Editing a helical minibinder against a DUF3347 domain-containing protein

The surface this binder covers on the DUF3347 domain-containing protein is mostly loop, with exposed methionines among charged and polar side chains, and some helix at its margins. The binder lays two helices across it. All structures here are computed, and each outcome is a prediction about binding rather than a measurement.

Target sequence: MKQLIRAALPVLAVILFAACNNNPEAAKSENTTDSMTHEGHDHSHMSENSAPAAAAVQLKDDKLNAVYQHYVHLTTALINGDEASAKIASNAIEAGAATVDGGNALGTSAAKITAAKDIEAQRIAYADLSNNFISLVKKSGLNSGALYVDYCPMAMESKGAYWLSANEEVKNPYFGEKMMTCGEVKETLK

Starting binder, 66 residues: NEEIRRLRRVEDYLYRRLDRLWRLMKRDPRGGGAEYRREFDELRRIFYLVDRRLKRVEREQARAAQ

Structure prediction before any mutation:
């Protein structure tokens, strides 16, 4: 479509000039200096939006159930861009994976997240971890609840990537707030 | 570096635009959804090129700083 090419070109040009004319520093400085005594608002808790649905999920493999709880924490950390929490969760996944039959690939993937130097590297390694975990969950089966295999076509340099969630609402762990809703349910596991 | 800052601003705009198009496609998959899908696919291709260039320039700057 000729129209798509023309529309893309004007948009790119406007962004470049508009960005130079607009002062982004005003938004940046206002957010950091107007923190009004919110120091009691800590982020030590995992996302509570995921907790009720995740608690309803039980896998038939009991050892994999323990790993699943850490997977939920890892996913939540990456949604929030929380590198430190992601390292803690991936450490726990690695330890739990050692107890799971067929868990070697999962443990290797988790170790890469733990060793990653930044959030972007964690999210790259998370793609393999998610694929390995989905495979183990499919092998185990569920006793209760439902899990959704989500897919974002933008992830991993537009190669696409998967993850597993107990919530129908999509929250993207590869992009977090930059593209929170990029995802579609490809498969439902029950 | 001025090129890195410009590319980051362009990439941030593309993130927001792609997120909006994705939400619009989900709301109206049959009506205007095909138009949003075509625009999403075109902007995704542009985003990929911008992101690759940004990452390349960032790597070159990092090597030069060593």
């Amino acid at each position: 479509m000729k129209q798509l090419i023309r529309a893309a070109l004007p948009v790119l040009a406007v962004i470049l000039f508009a960005a130079c004319n607009n002062n982004p520093e005003a938004a940046k400085s206002e957010n950091t200096t107007d923190s009004m005594t919110h120091e009691g608002h800590d982020h030590s808790h995992m996302s509570e939006n995921s907790a009720p649905a995740a608690a309803a999920v039980q896998l038939k493999d009991d050892k994999l159930n323990a790993v699943y709880q850490h997977y939920v924490h890892l996913t939540t950390a990456l949604i929030n861009g929380d590198e430190a929490s992601a390292k803690i969760a991936s450490n726990a996944i690695e330890a739990g994976a050692a107890t799971v039959d067929g868990g070697n690939a999962l443990g290797t993937s988790a170790a890469k997240i733990t060793a990653a130097k930044d959030i972007e590297a964690q999210r790259i390694a998370y793609a393999d971890l998610s694929n390995n975990f989905i495979s183990l969950v499919k092998k185990s089966g569920l006793n209760s609840g439902a899990l959704y295999v989500d897919y974002c076509p933008m992830a991993m340099e537009s190669k696409g990537a998967y993850w597993l969630s107990a919530n129908e609402e999509v929250k993207n762990p590869y992009f977090g707030e930059k593209m929170m809703t990029c995802g579609e349910v490809k498969e439902t596991l029950k | 570096n001025e090129e890195i800052r410009r590319l980051r601003r362009v990439e941030d705009y593309l993130y927001r635009r792609l997120d909006r198009l994705w939400r619009l496609m989900k709301r109206d998959p049959r009506g205007g959804g095909a138009e949003y899908r075509r625009e999403f696919d075109e902007l995704r291709r542009i985003f990929y090129l911008v992101d690759r260039r940004l990452k390349r320039v960032e790597r070159e700057q990092a090597r030069a700083a060593q």

Every edit is to the binder and is made on the current lead, initially this starting sequence.

The first design makes L18A, shortening a first-helix leucine that rests against the target's M154. The result is a predicted loss. The variant cannot be placed reliably on the target, plausibly because alanine is too short to cover the methionine.

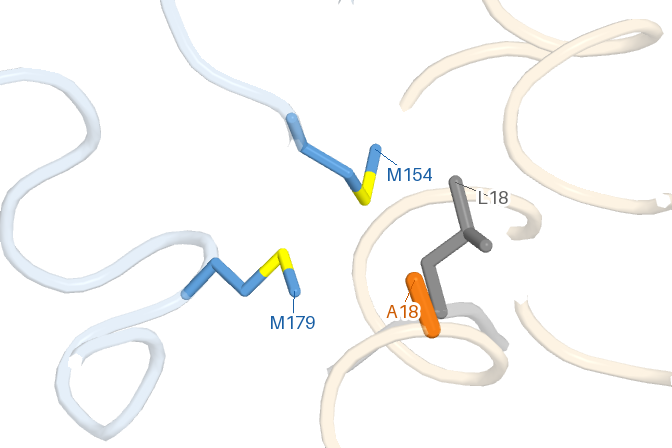
L18A beside target M154 and M179, with the old side chain gray, the new one orange and target residues blue. The close-ups each come from a single predicted structure, whose polar contacts are dashed; the text follows the consensus of the predictions, so the two can differ.

The next design pairs R9Y and Y15D in the first helix. R9 has no lasting target contact, while Y15 lies against the target's F175, K178 and M179. The pair is predicted to be severely damaging, and no dependable pose emerges. A carboxylate would suit that largely nonpolar patch poorly, though R9Y may contribute too.

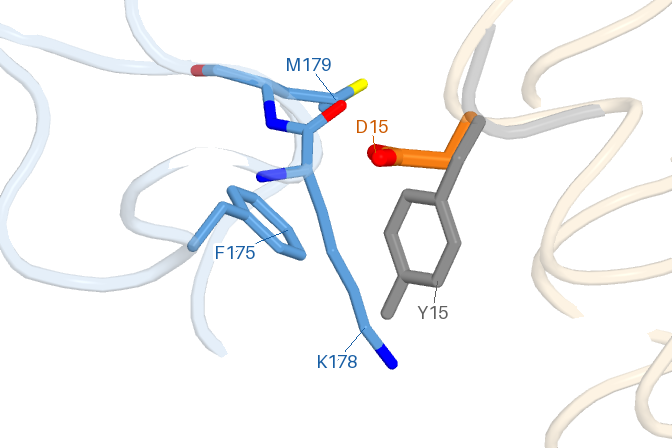
Y15D near target F175, K178 and M179, laid onto the earlier pose.

In the second helix, Y48H replaces a tyrosine that leans on the target's E157. This design outperforms in silico and becomes the current lead. The binder shifts, H48 touches E157 and hydrogen-bonds to target S158, and binder L18 now reaches target M179. The smaller ring probably puts a polar atom where the serine can use it.

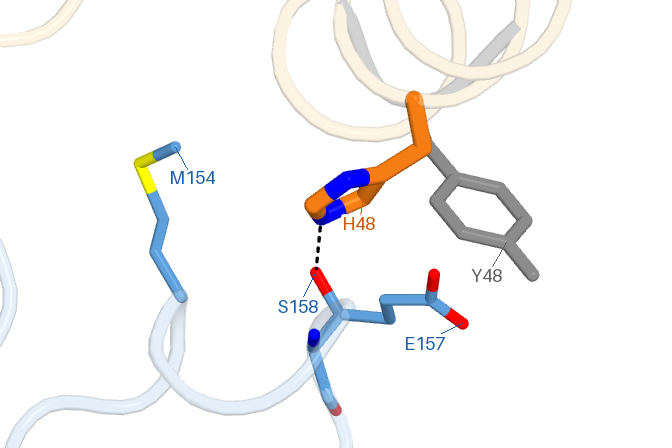
Y48H with target M154, E157 and S158.

Y15I and R17L come together, altering the tyrosine on the target's F175, K178 and M179 and an arginine touching its N23. They are predicted to be tolerated, without displacing the lead. I15 keeps F175 and K178 but gives up M179, and L17 makes no steady contact. In the shifted pose, binder W22 and F40 pick up M179, which may compensate.

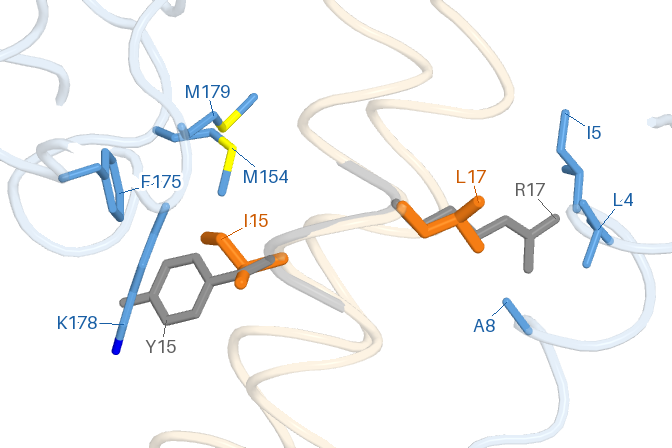
Y15I and R17L, with target residues including F175, K178 and M179.

Another design combines Y15M, at the same patch, with F47L, at a second-helix ring that contacts target M154. The calculation strongly disfavors it and leaves the pose uncertain. Since isoleucine was accommodated at 15, suspicion falls on the lost ring at 47, but the edits are not separated.

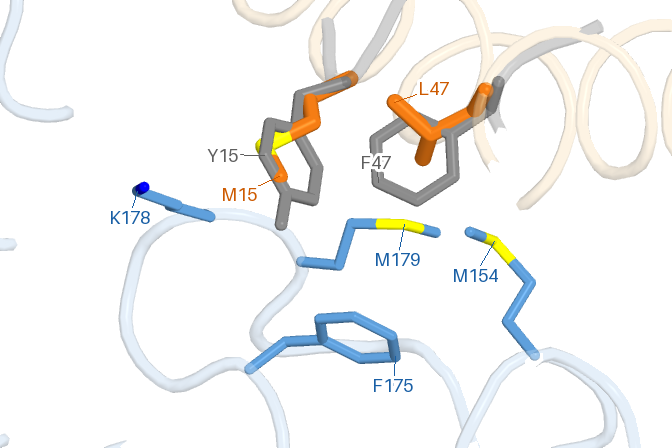
Y15M and F47L near target M154, F175, K178 and M179, laid onto the earlier pose.

Y13W enlarges a first-helix ring that touches target A19, while E35R reverses a second-helix charge with no steady partner on the target. Together they give a predicted gain, and both are carried forward. The pose moves, yet neither new side chain holds a contact, so the interface offers no explanation.

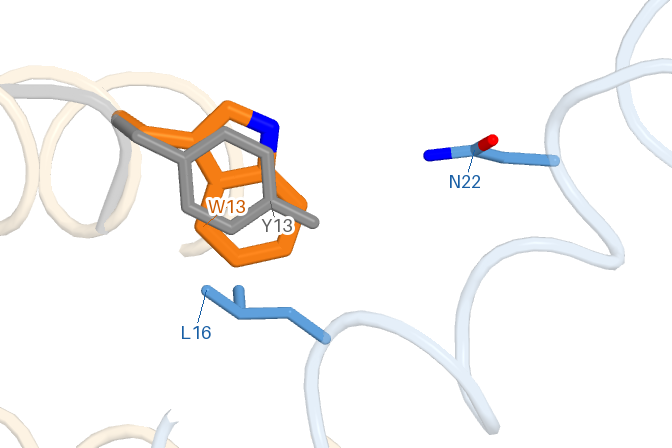
Y13W near target L16 and N22.

Next come L24V, at a first-helix leucine that does not engage the target, and F47M, at the ring against target M154. This design is far inferior by the score and has no trustworthy placement. Both replacements of F47 now accompany large predicted losses, suggesting that M154 prefers an aromatic face, although valine could also weaken the helix.

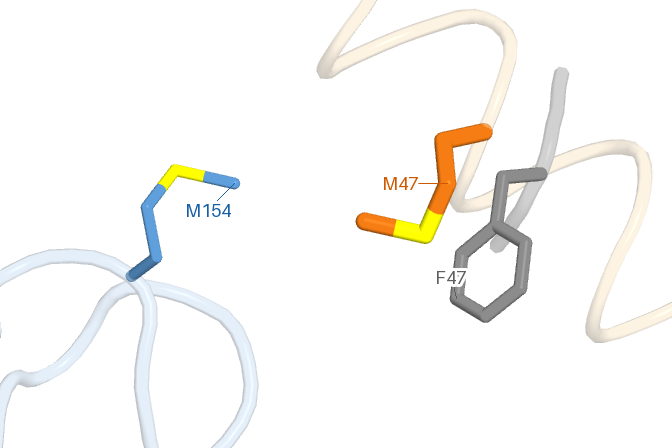
F47M beside target M154.

R17S and R27S remove two first-helix arginines, neither in steady contact with the target in the current lead. The design underperforms in silico. The binder moves, and the serines find no partners either. Reduced positive charge or serine's weaker helix preference might matter, but the contacts do not say.

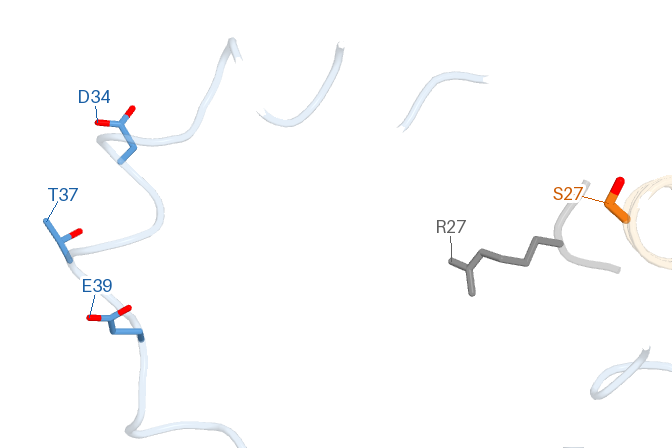
R27S with target D34, T37 and E39.

H48Y restores tyrosine where histidine touches the target's E157 and hydrogen-bonds to S158. A large predicted loss follows, and the binder no longer docks convincingly. Histidine has now beaten tyrosine as a lone edit in two backgrounds, supporting the idea that this spot suits a compact polar ring.

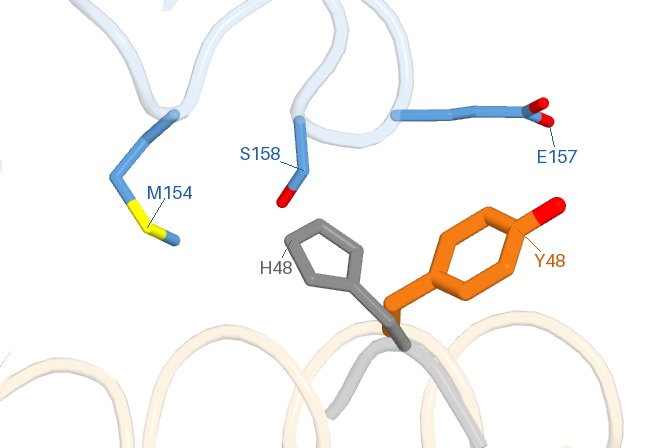
H48Y with target M154, E157 and S158.

R44A and I46F both lie in the second helix. R44 contacts target M154 and S158 and hydrogen-bonds to S158 and the P153 backbone, while I46 touches target V11. The combination is predicted to be advantageous and takes over as the current lead. A44 keeps only M154, and F46 has no firm contact. As the pose adjusts, binder W22 gains contact with target T181, R37 with P153, and H48 with M154. Removing the long arginine may let its neighbors settle closer, though neither edit can claim the credit alone.

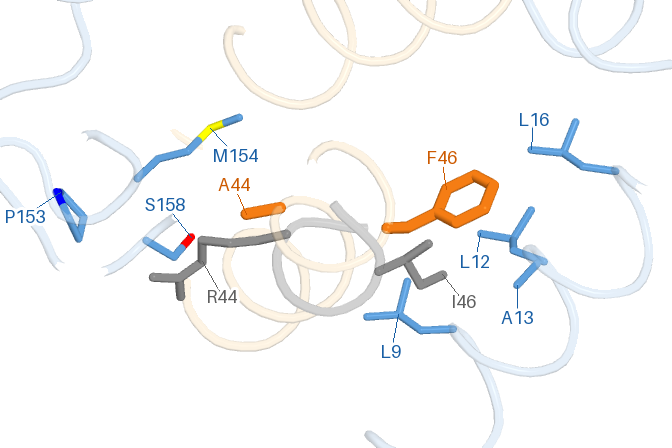
I46F and R44A, with target residues including L12, P153, M154 and S158.

L43A trims a second-helix leucine with no regular target contact, and D51S removes a carboxylate close to the target's like-charged E120. The calculation disfavors the pair. Neither replacement engages the target, and binder R37 slips off P153. Any relief of repulsion may be outweighed by poorer packing within the binder.

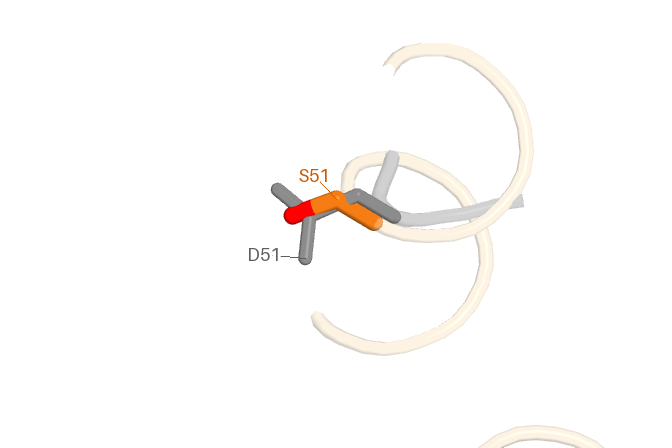
D51S, with no target residue close enough to be drawn.

Back in the first helix, D19N neutralizes an aspartate that touches target M179 and hydrogen-bonds to T181, and R20E reverses a charge with no consistent partner. The design is superior by the score, so both edits join the lead. N19 keeps M179 and hydrogen-bonds to the backbone of target K178, while E20 only grazes A26. With the pose shifted, binder F40 reaches M179 and H48 bonds to the M154 backbone, although W22 gives up side-chain packing with T181 and E184. An amide can donate a hydrogen bond to a backbone carbonyl, as aspartate cannot, which may explain part of the gain.

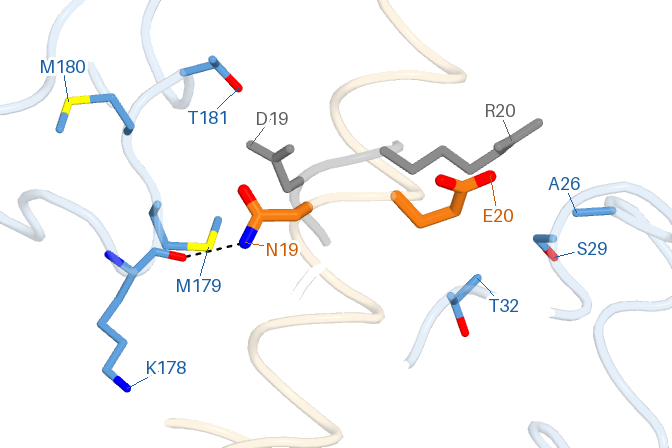
D19N and R20E, with target residues including A26, K178, M179 and T181.

R35K changes a second-helix residue that stays clear of the target, and K55M replaces a lysine salt-bridged to target E120. The prediction is a large loss. Neither new residue holds a contact, and binder F46 loses the contact with V11 that it has in the current lead. The missing salt bridge is the likeliest cause, especially with binder D51 still carrying a negative charge.

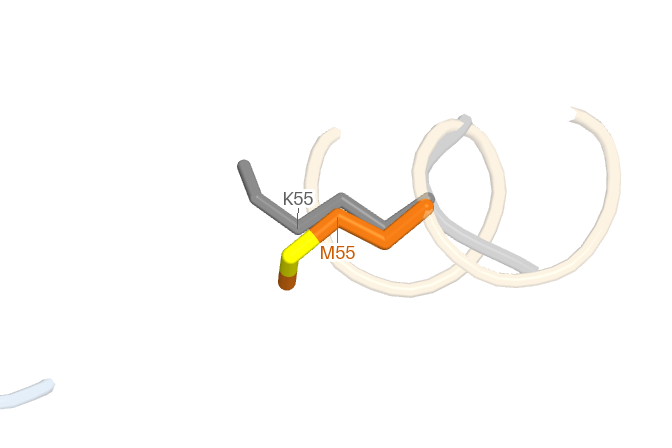
K55M, with no target residue close enough to be drawn.

On its own, R53E reverses the charge of a second-helix arginine lying against target L4. The design is about level by the score, and the lead stands. The pose shifts and E53 makes no lasting contact, so the L4 contact appears dispensable.

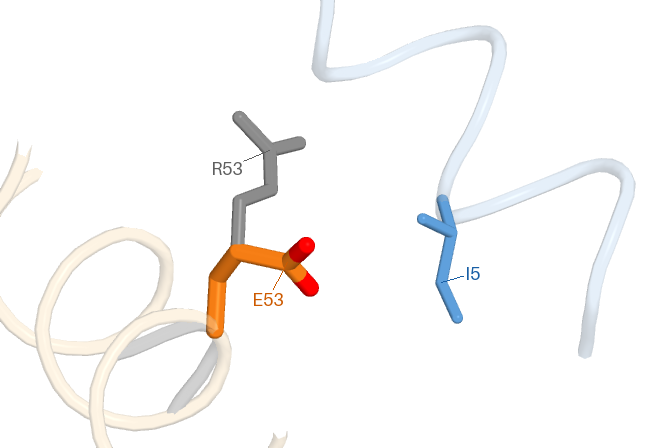
R53E near target I5.

R17Y and M25R alter two first-helix residues without steady target contacts. The calculation finds little difference, and neither edit is kept. In a shifted pose, Y17 meets target I15, and R25 brushes G183 and E184. These added contacts at the margins seem to be worth little.

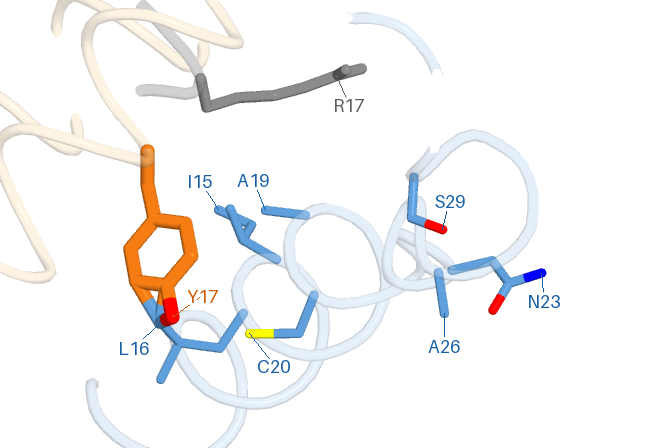
R17Y with target residues including I15, L16 and A19.

N19S shortens the asparagine that bonds to the target's K178 backbone and touches M179, while L24M changes a leucine away from the interface. This design underperforms badly in silico. S19 scarcely reaches K178 or M179, binder R37 leaves P153, and H48 loses its bond to the M154 backbone. Serine is probably too short to anchor the loop, though both designs that alter L24 fare poorly, so that leucine may matter too.

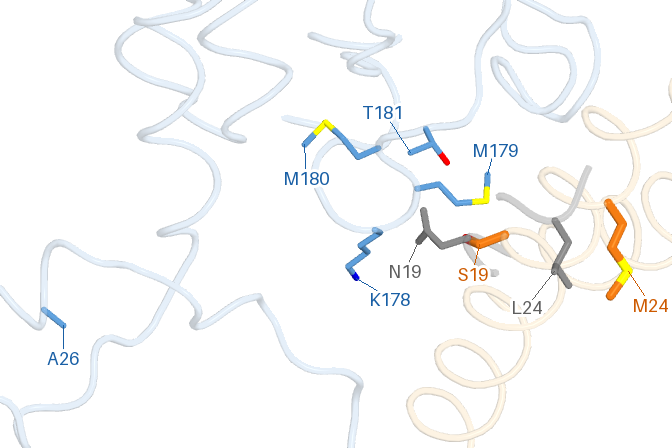
N19S and L24M, with target residues including A26, K178 and M179.

The best design overall is therefore the lead established by D19N and R20E, which also carries Y13W, E35R, R44A, I46F and Y48H. It is far superior to the start by the score, and its interface is predicted with confidence.

Final binder: NEEIRRLRRVEDWLYRRLNELWRLMKRDPRGGGARYRREFDELARFFHLVDRRLKRVEREQARAAQ

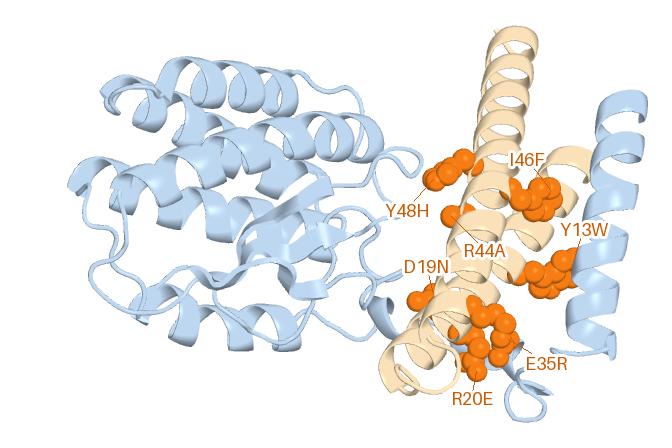
The final complex, with the target pale blue, the binder pale orange and side chains that differ from the start as orange spheres.

What the predictions favor against this target is nonpolar cover for its M154 and M179, ringed by well-placed polar groups. Binder L18 and F40 contact both methionines, F47 adds an aromatic face at M154, and a small A44 fits alongside. Y15 covers the target's F175, K178 and M179, where isoleucine also appears acceptable. W22 spans target P153, C182 and G183 and bonds to the T181 backbone, though neither it nor F40 was edited.

Among polar residues, the best-supported preference is histidine at binder position 48, bonding to target S158 and the M154 backbone. The predictions also favor an amide at 19 for the target's K178 backbone and a positive charge at 55 for its E120, while binder R52 pairs with target E157 in the final model. They argue against alanine at 18 and tyrosine at 48. On the weaker evidence of paired edits, they also discourage aspartate at 15, serine at 19, losing the ring at 47 and neutralizing 55. Changing the contacts with the target's N-terminal helix, by contrast, brings no clear predicted benefit by itself.